The binder covers a mostly helical surface of a DUF2087 domain-containing protein, where a hydrophobic patch lies beside a stretch rich in arginine. It is a 75-residue minibinder that meets this surface mainly through two helices.

Target sequence: MNADQLCGLLAEPSRLRVYAAVVLGAATPEQVAAGTGLDAAVVTKALQRLMKGDLVSATAADGLRADEQAFKDAVRSGRPEREPLSADPERDAVLRSFIRDGRLTHFPTVPAKYRTVLEYLAESFEPDVGYPEAEVNRMLNSWHDDHAALRRGLVDHGLLTRDEGVYRRAS

Starting binder sequence: SDFSDAERAEIKRDAQIFARILSKAFGLEFEVGVDDNGDFVLLNVDGENIDDAEDAEYLFNIFKRRVEARIRAAR

All structures and effects described here are computed predictions of the interface, not measurements. Each design mutates the parent sequence, meaning the best binder so far, and is compared with it.

## Two arginines

What happens when binder mutations R13E and R66K are made together? The pair is expected to enhance affinity, and becomes part of the parent sequence. In the first helix, Arg13 has no consistent partner, whereas Glu13 forms a salt bridge with target Arg17. In the second, Lys66 keeps the salt bridge to target Asp4, gives up a backbone hydrogen bond there and adds contact with Cys7. The new charge pair is a plausible benefit, but neither mutation is tested alone.

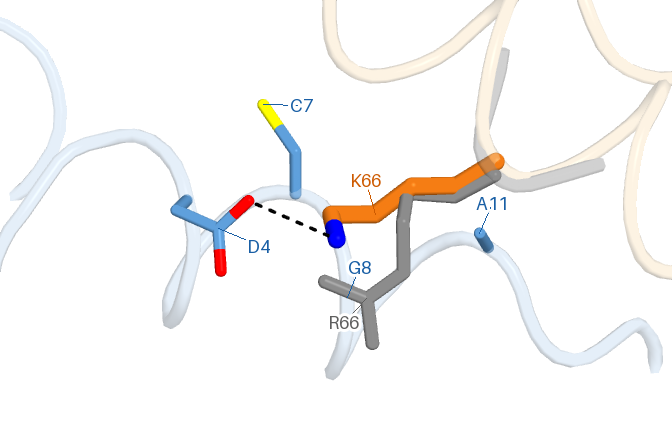
R66K beside target Asp4, Cys7, Gly8 and Ala11, with the old side chain gray, the new one orange and target residues blue. Throughout, dashed lines are the polar contacts of just the one model drawn; the discussion ignores those that don't recur across predictions.

## Position 50

What does I50L do in the binder's second helix? It is expected to enhance affinity and is carried forward. Ile50 rests against target Ala93, Arg96 and Ser97, while Leu50 meets Ser97 and Arg100, with a backbone hydrogen bond to the latter. Binder Asp51 gains salt bridges to target Arg82, Arg96 and Arg100, although binder Asp36 loses target Arg103. Leucine branches farther from the backbone, which may let this region settle among the arginines.

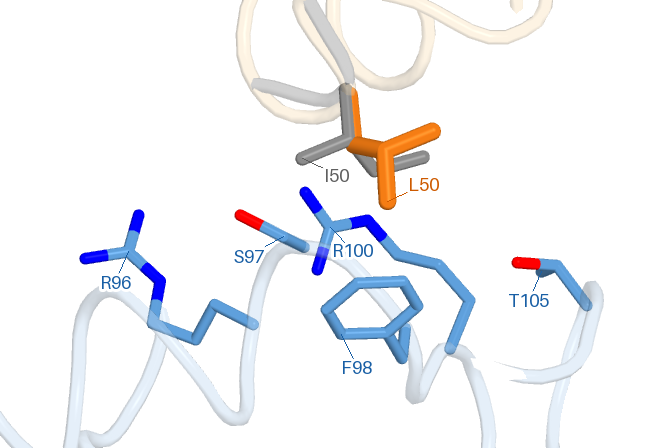
I50L near target Arg96, Ser97 and Arg100, with the old binder overlaid on the new pose.

## Along the first helix

How do R20L and K24R fare together? Predicted affinity stays about the same, so the parent stands. Binder Leu20 reaches target Leu24, where arginine had no regular contact. Binder Arg24 keeps lysine's salt bridge to target Glu68 and adds a hydrogen bond to the backbone of Val23. These extra contacts bring no clear benefit.

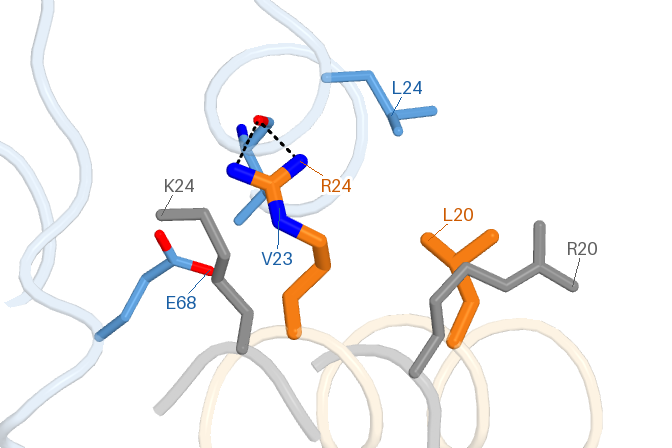
K24R and R20L with target Val23, Leu24 and Glu68.

## Tyrosine 58

Does Y58Q change the picture? Little change in affinity is expected, and it is not kept. The binder's tyrosine lies against target Ala3, Val75 and Arg79. Glutamine drops Ala3 but stays by Val75 and hydrogen-bonds to Arg79, which binder Glu54 releases. An aromatic ring appears optional here.

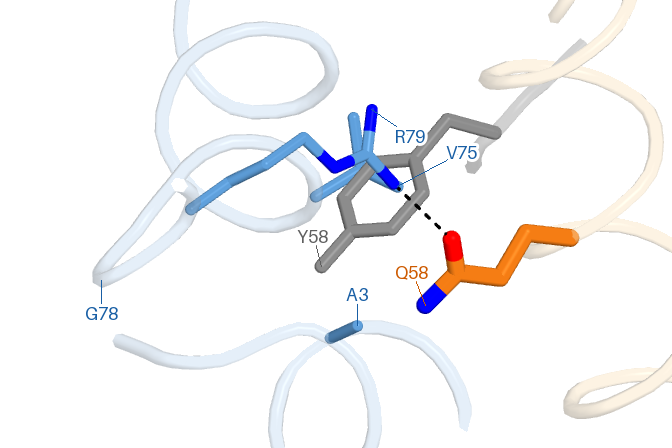
Y58Q among target Ala3, Val75, Gly78 and Arg79.

## Aspartate 51

What comes of lengthening an acid with D51E? The expected effect on affinity is negligible, and the parent is unchanged. Binder Asp51 pairs with target Arg82, Arg96 and Arg100, while Glu51 only grazes Arg82. The lost salt bridges do not explain the outcome, though exposed charge pairs often contribute less than a structure suggests.

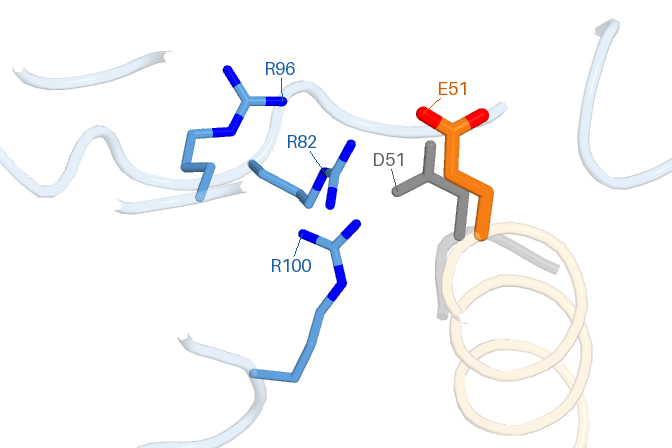
D51E with target Arg82, Arg96 and Arg100.

## Isoleucine 21

What if I21V trims a side chain in the first helix? Affinity is expected to hold steady, and the parent stays. Valine touches the same target residues as isoleucine: Tyr19, Ala20 and Phe71. The smaller hydrophobic group seems sufficient.

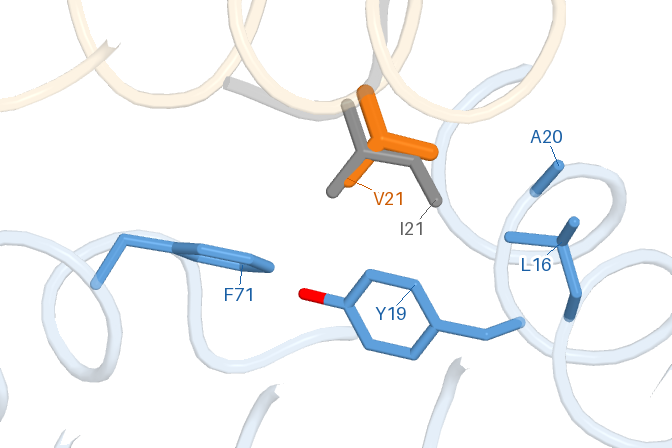
I21V facing target Leu16, Tyr19, Ala20 and Phe71.

## The binder's loops

What do E29N and D46K contribute? Together they leave predicted affinity about where it was, and neither is retained. These loop positions have no lasting target contact before or after, which probably explains why removing negative charge matters so little.

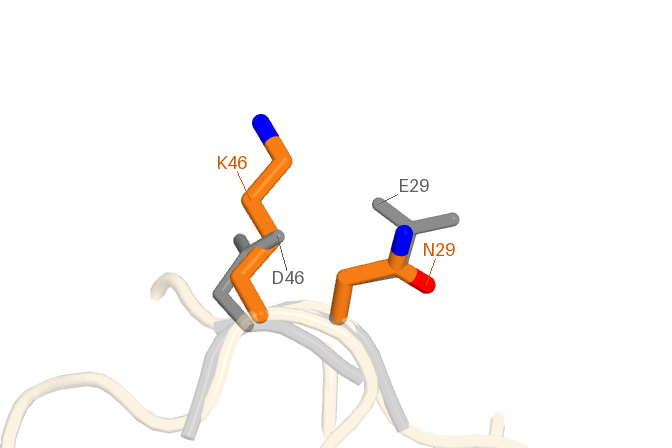
D46K and E29N, with the old binder overlaid on the new pose and no target residue near enough to draw.

## Positions 22 and 54

How does the binder respond to L22I with E54R? No real shift in affinity is expected, so the parent remains. Ile22 preserves leucine's contact with target Phe71. Binder Glu54 has salt bridges to target Arg79, Arg82 and Arg100, whereas Arg54 finds no stable partner, as suits a positive charge among arginines. The contacts do not explain why this costs so little.

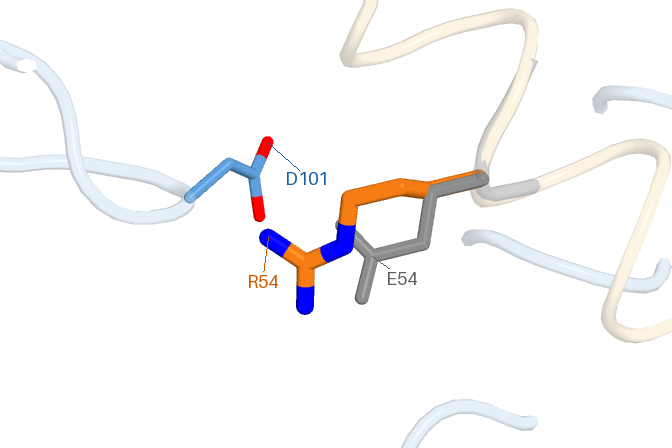
E54R near target Asp101, with the old binder overlaid on the new pose.

## An amide and a hydroxyl

What follows from D14N plus F26Y? Predicted affinity is essentially unchanged, and both are set aside. Binder Asn14 stays against target Leu16 and replaces the salt bridge to Arg17 with a hydrogen bond. At binder position 26, tyrosine keeps phenylalanine's contact with target Lys72 but loses Phe71. Together, these modest polarity changes appear tolerated.

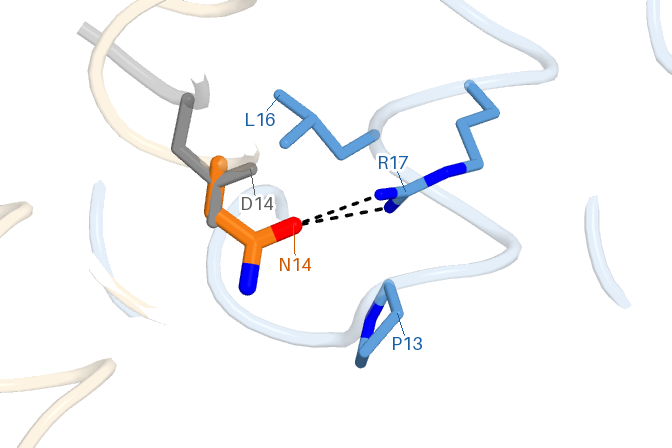
D14N beside target Pro13, Leu16 and Arg17.

## Leucine 50

What about L50V? It is expected to reduce affinity, so leucine stays. Valine leaves target Ser97 and Arg100 for Ala93 and Arg96, losing the backbone hydrogen bond, and binder Asp51 parts from target Arg82 and Arg100. This resembles the starting isoleucine arrangement. Both valine and isoleucine branch next to the backbone, which suggests that leucine's shape matters more than hydrophobicity alone.

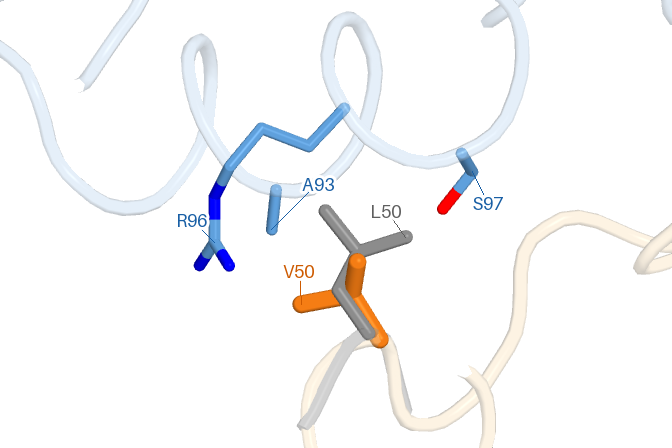
L50V near target Ala93, Arg96 and Ser97, with the old binder overlaid on the new pose.

## Positions 21 and 63

Where do I21M and F63Y lead? Affinity is expected to be similar, and the parent is retained. Binder Met21 still meets target Tyr19 and Ala20 but trades Phe71 for Val23. Binder Tyr63 keeps the ring against target Cys7, Leu10 and Ala11, losing Leu16 while hydrogen-bonding to the backbone of Leu10. Gains and losses may roughly cancel.

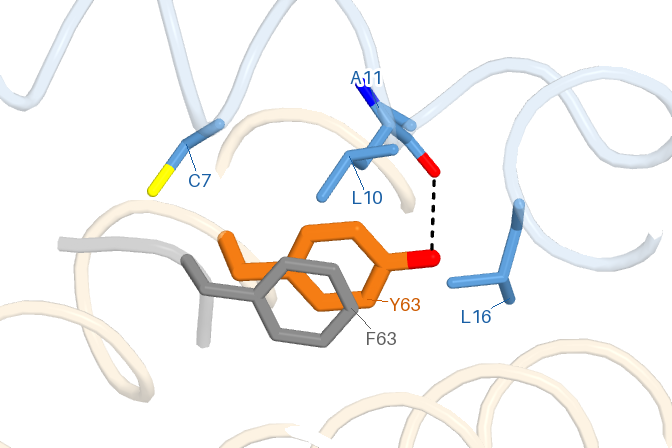
F63Y among target Cys7, Leu10, Ala11 and Leu16.

## Aspartate 14

Does the extra length of D14E matter? It is predicted to make little difference to affinity and is not adopted. Binder Glu14 still touches target Leu16 but loses aspartate's salt bridge to Arg17. Taken with the asparagine variant, this suggests that bridge is dispensable.

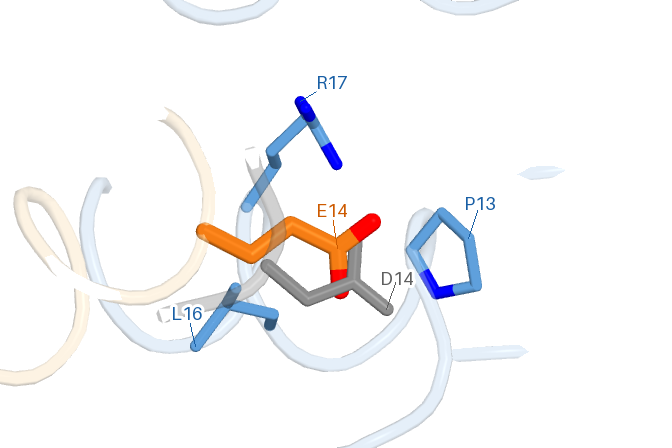
D14E with target Pro13, Leu16 and Arg17.

## Positions 25 and 59

What is the effect of A25T with L59I? The pair is expected to reduce affinity sharply and is discarded. Binder Thr25 touches target Phe71, as alanine does. Binder Ile59 keeps target Phe71 and Val75 but loses Ala3 and Cys7. Salt bridges also disappear, from binder Lys24 to target Glu68 and from binder Asp51 to target Arg82 and Arg96. Both new side chains branch near the backbone and might disturb the helices' fit, but this design cannot separate their effects.

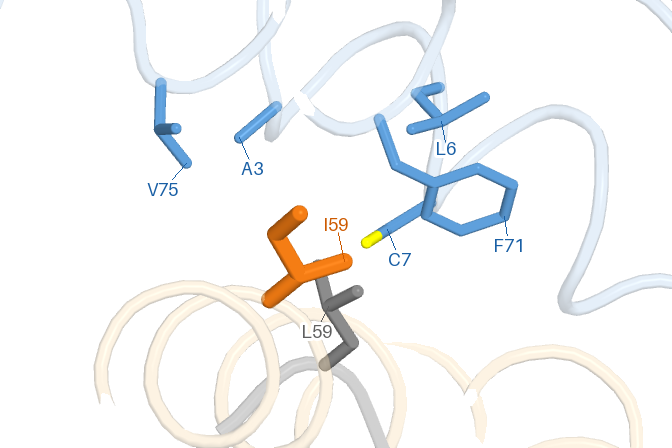
L59I among target Ala3, Leu6, Cys7, Phe71 and Val75.

## Leucine 59

And L59I by itself? Expected affinity hardly moves, and the parent stands. Isoleucine again loses target Ala3 and Cys7 while holding Phe71 and Val75, so that loss alone seems affordable. The previous drop therefore points to A25T or to the combination. Threonine may be too bulky or polar for alanine's place against target Phe71.

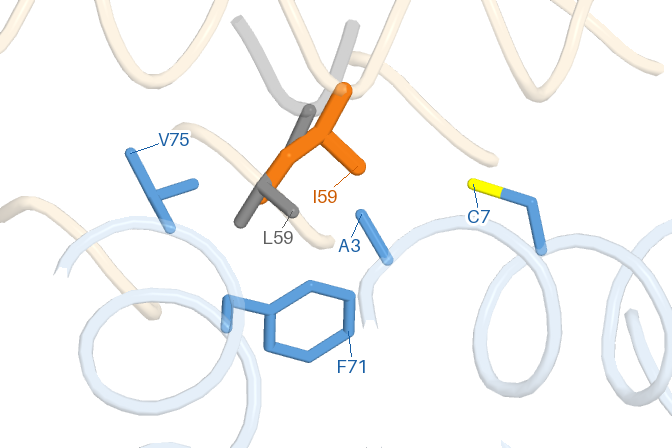
L59I with target Ala3, Cys7, Phe71 and Val75.

## Arginine 70

What does R70Y do late in the second helix? It is expected to leave affinity much the same and is not kept. Binder Arg70 hydrogen-bonds to the backbone of target Ala11 and leans on Pro13. Tyrosine loses that bond but lies against Glu12 and Pro13, perhaps making up for it with ring contact.

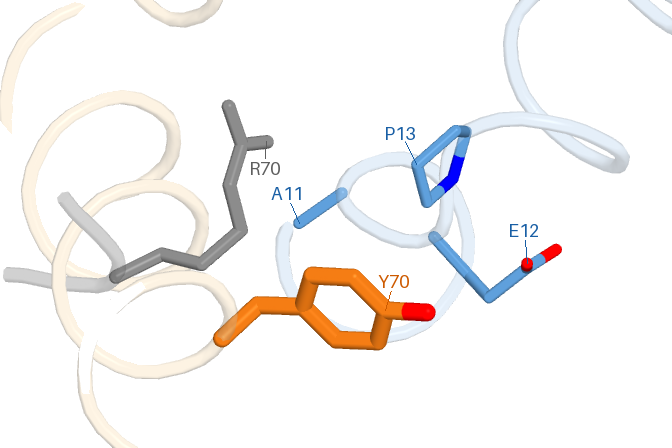
R70Y beside target Ala11, Glu12 and Pro13.

## Positions 14 and 68

How does D14E behave alongside E68M? Predicted affinity is comparable to that of the parent, which stays. Binder Glu14 again keeps target Leu16 without the Arg17 salt bridge. Binder position 68 makes no sustained target contact as either glutamate or methionine, consistent with the lack of effect.

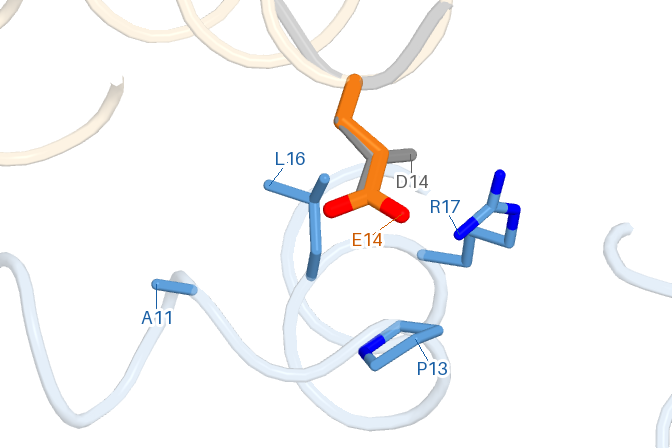
D14E near target Pro13, Leu16 and Arg17, with the old binder overlaid on the new pose.

## What this target wants

The best design carries R13E, I50L and R66K. It is expected to enhance affinity greatly over the start, and its interface is predicted with confidence.

Final binder sequence: SDFSDAERAEIKEDAQIFARILSKAFGLEFEVGVDDNGDFVLLNVDGENLDDAEDAEYLFNIFKRKVEARIRAAR

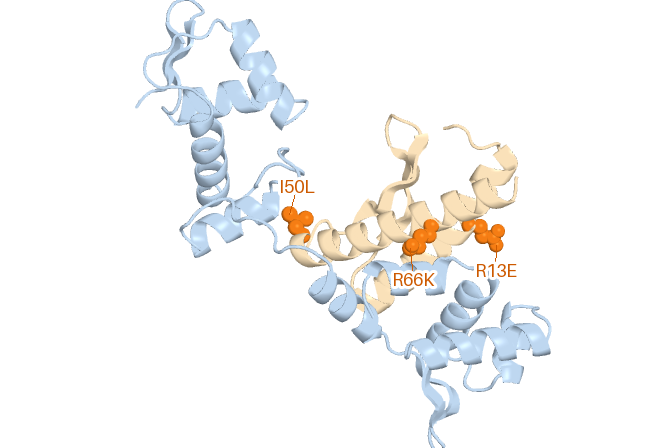
The final complex, with the target pale blue, the binder pale orange and side chains that differ from the start as orange spheres.

The predictions favor a hydrophobic center. Binder Phe18, Ile21, Leu22, Ala25, Phe26 and Leu59 surround target Phe71, while binder Phe63 covers target Cys7, Leu10, Ala11 and Leu16. Several conservative swaps here are tolerated, but none improves predicted affinity. Position 25 is safest as alanine, and pairing threonine there with isoleucine at 59 is the clearest thing to avoid.

The best-isolated preference is leucine at binder position 50, against target Ser97 and Arg100, in place of isoleucine or valine. Binder Asp51, Glu54 and Asp55 complement the neighboring target arginines, although the changes tried at 51 and 54 cost little.

Around the edge, the predictions favor binder Glu13 facing target Arg17 together with binder Lys66 facing target Asp4, and either lysine or arginine at binder position 24 pairs with target Glu68. Extra peripheral contacts and changes at positions that miss the target bring no clear predicted gain.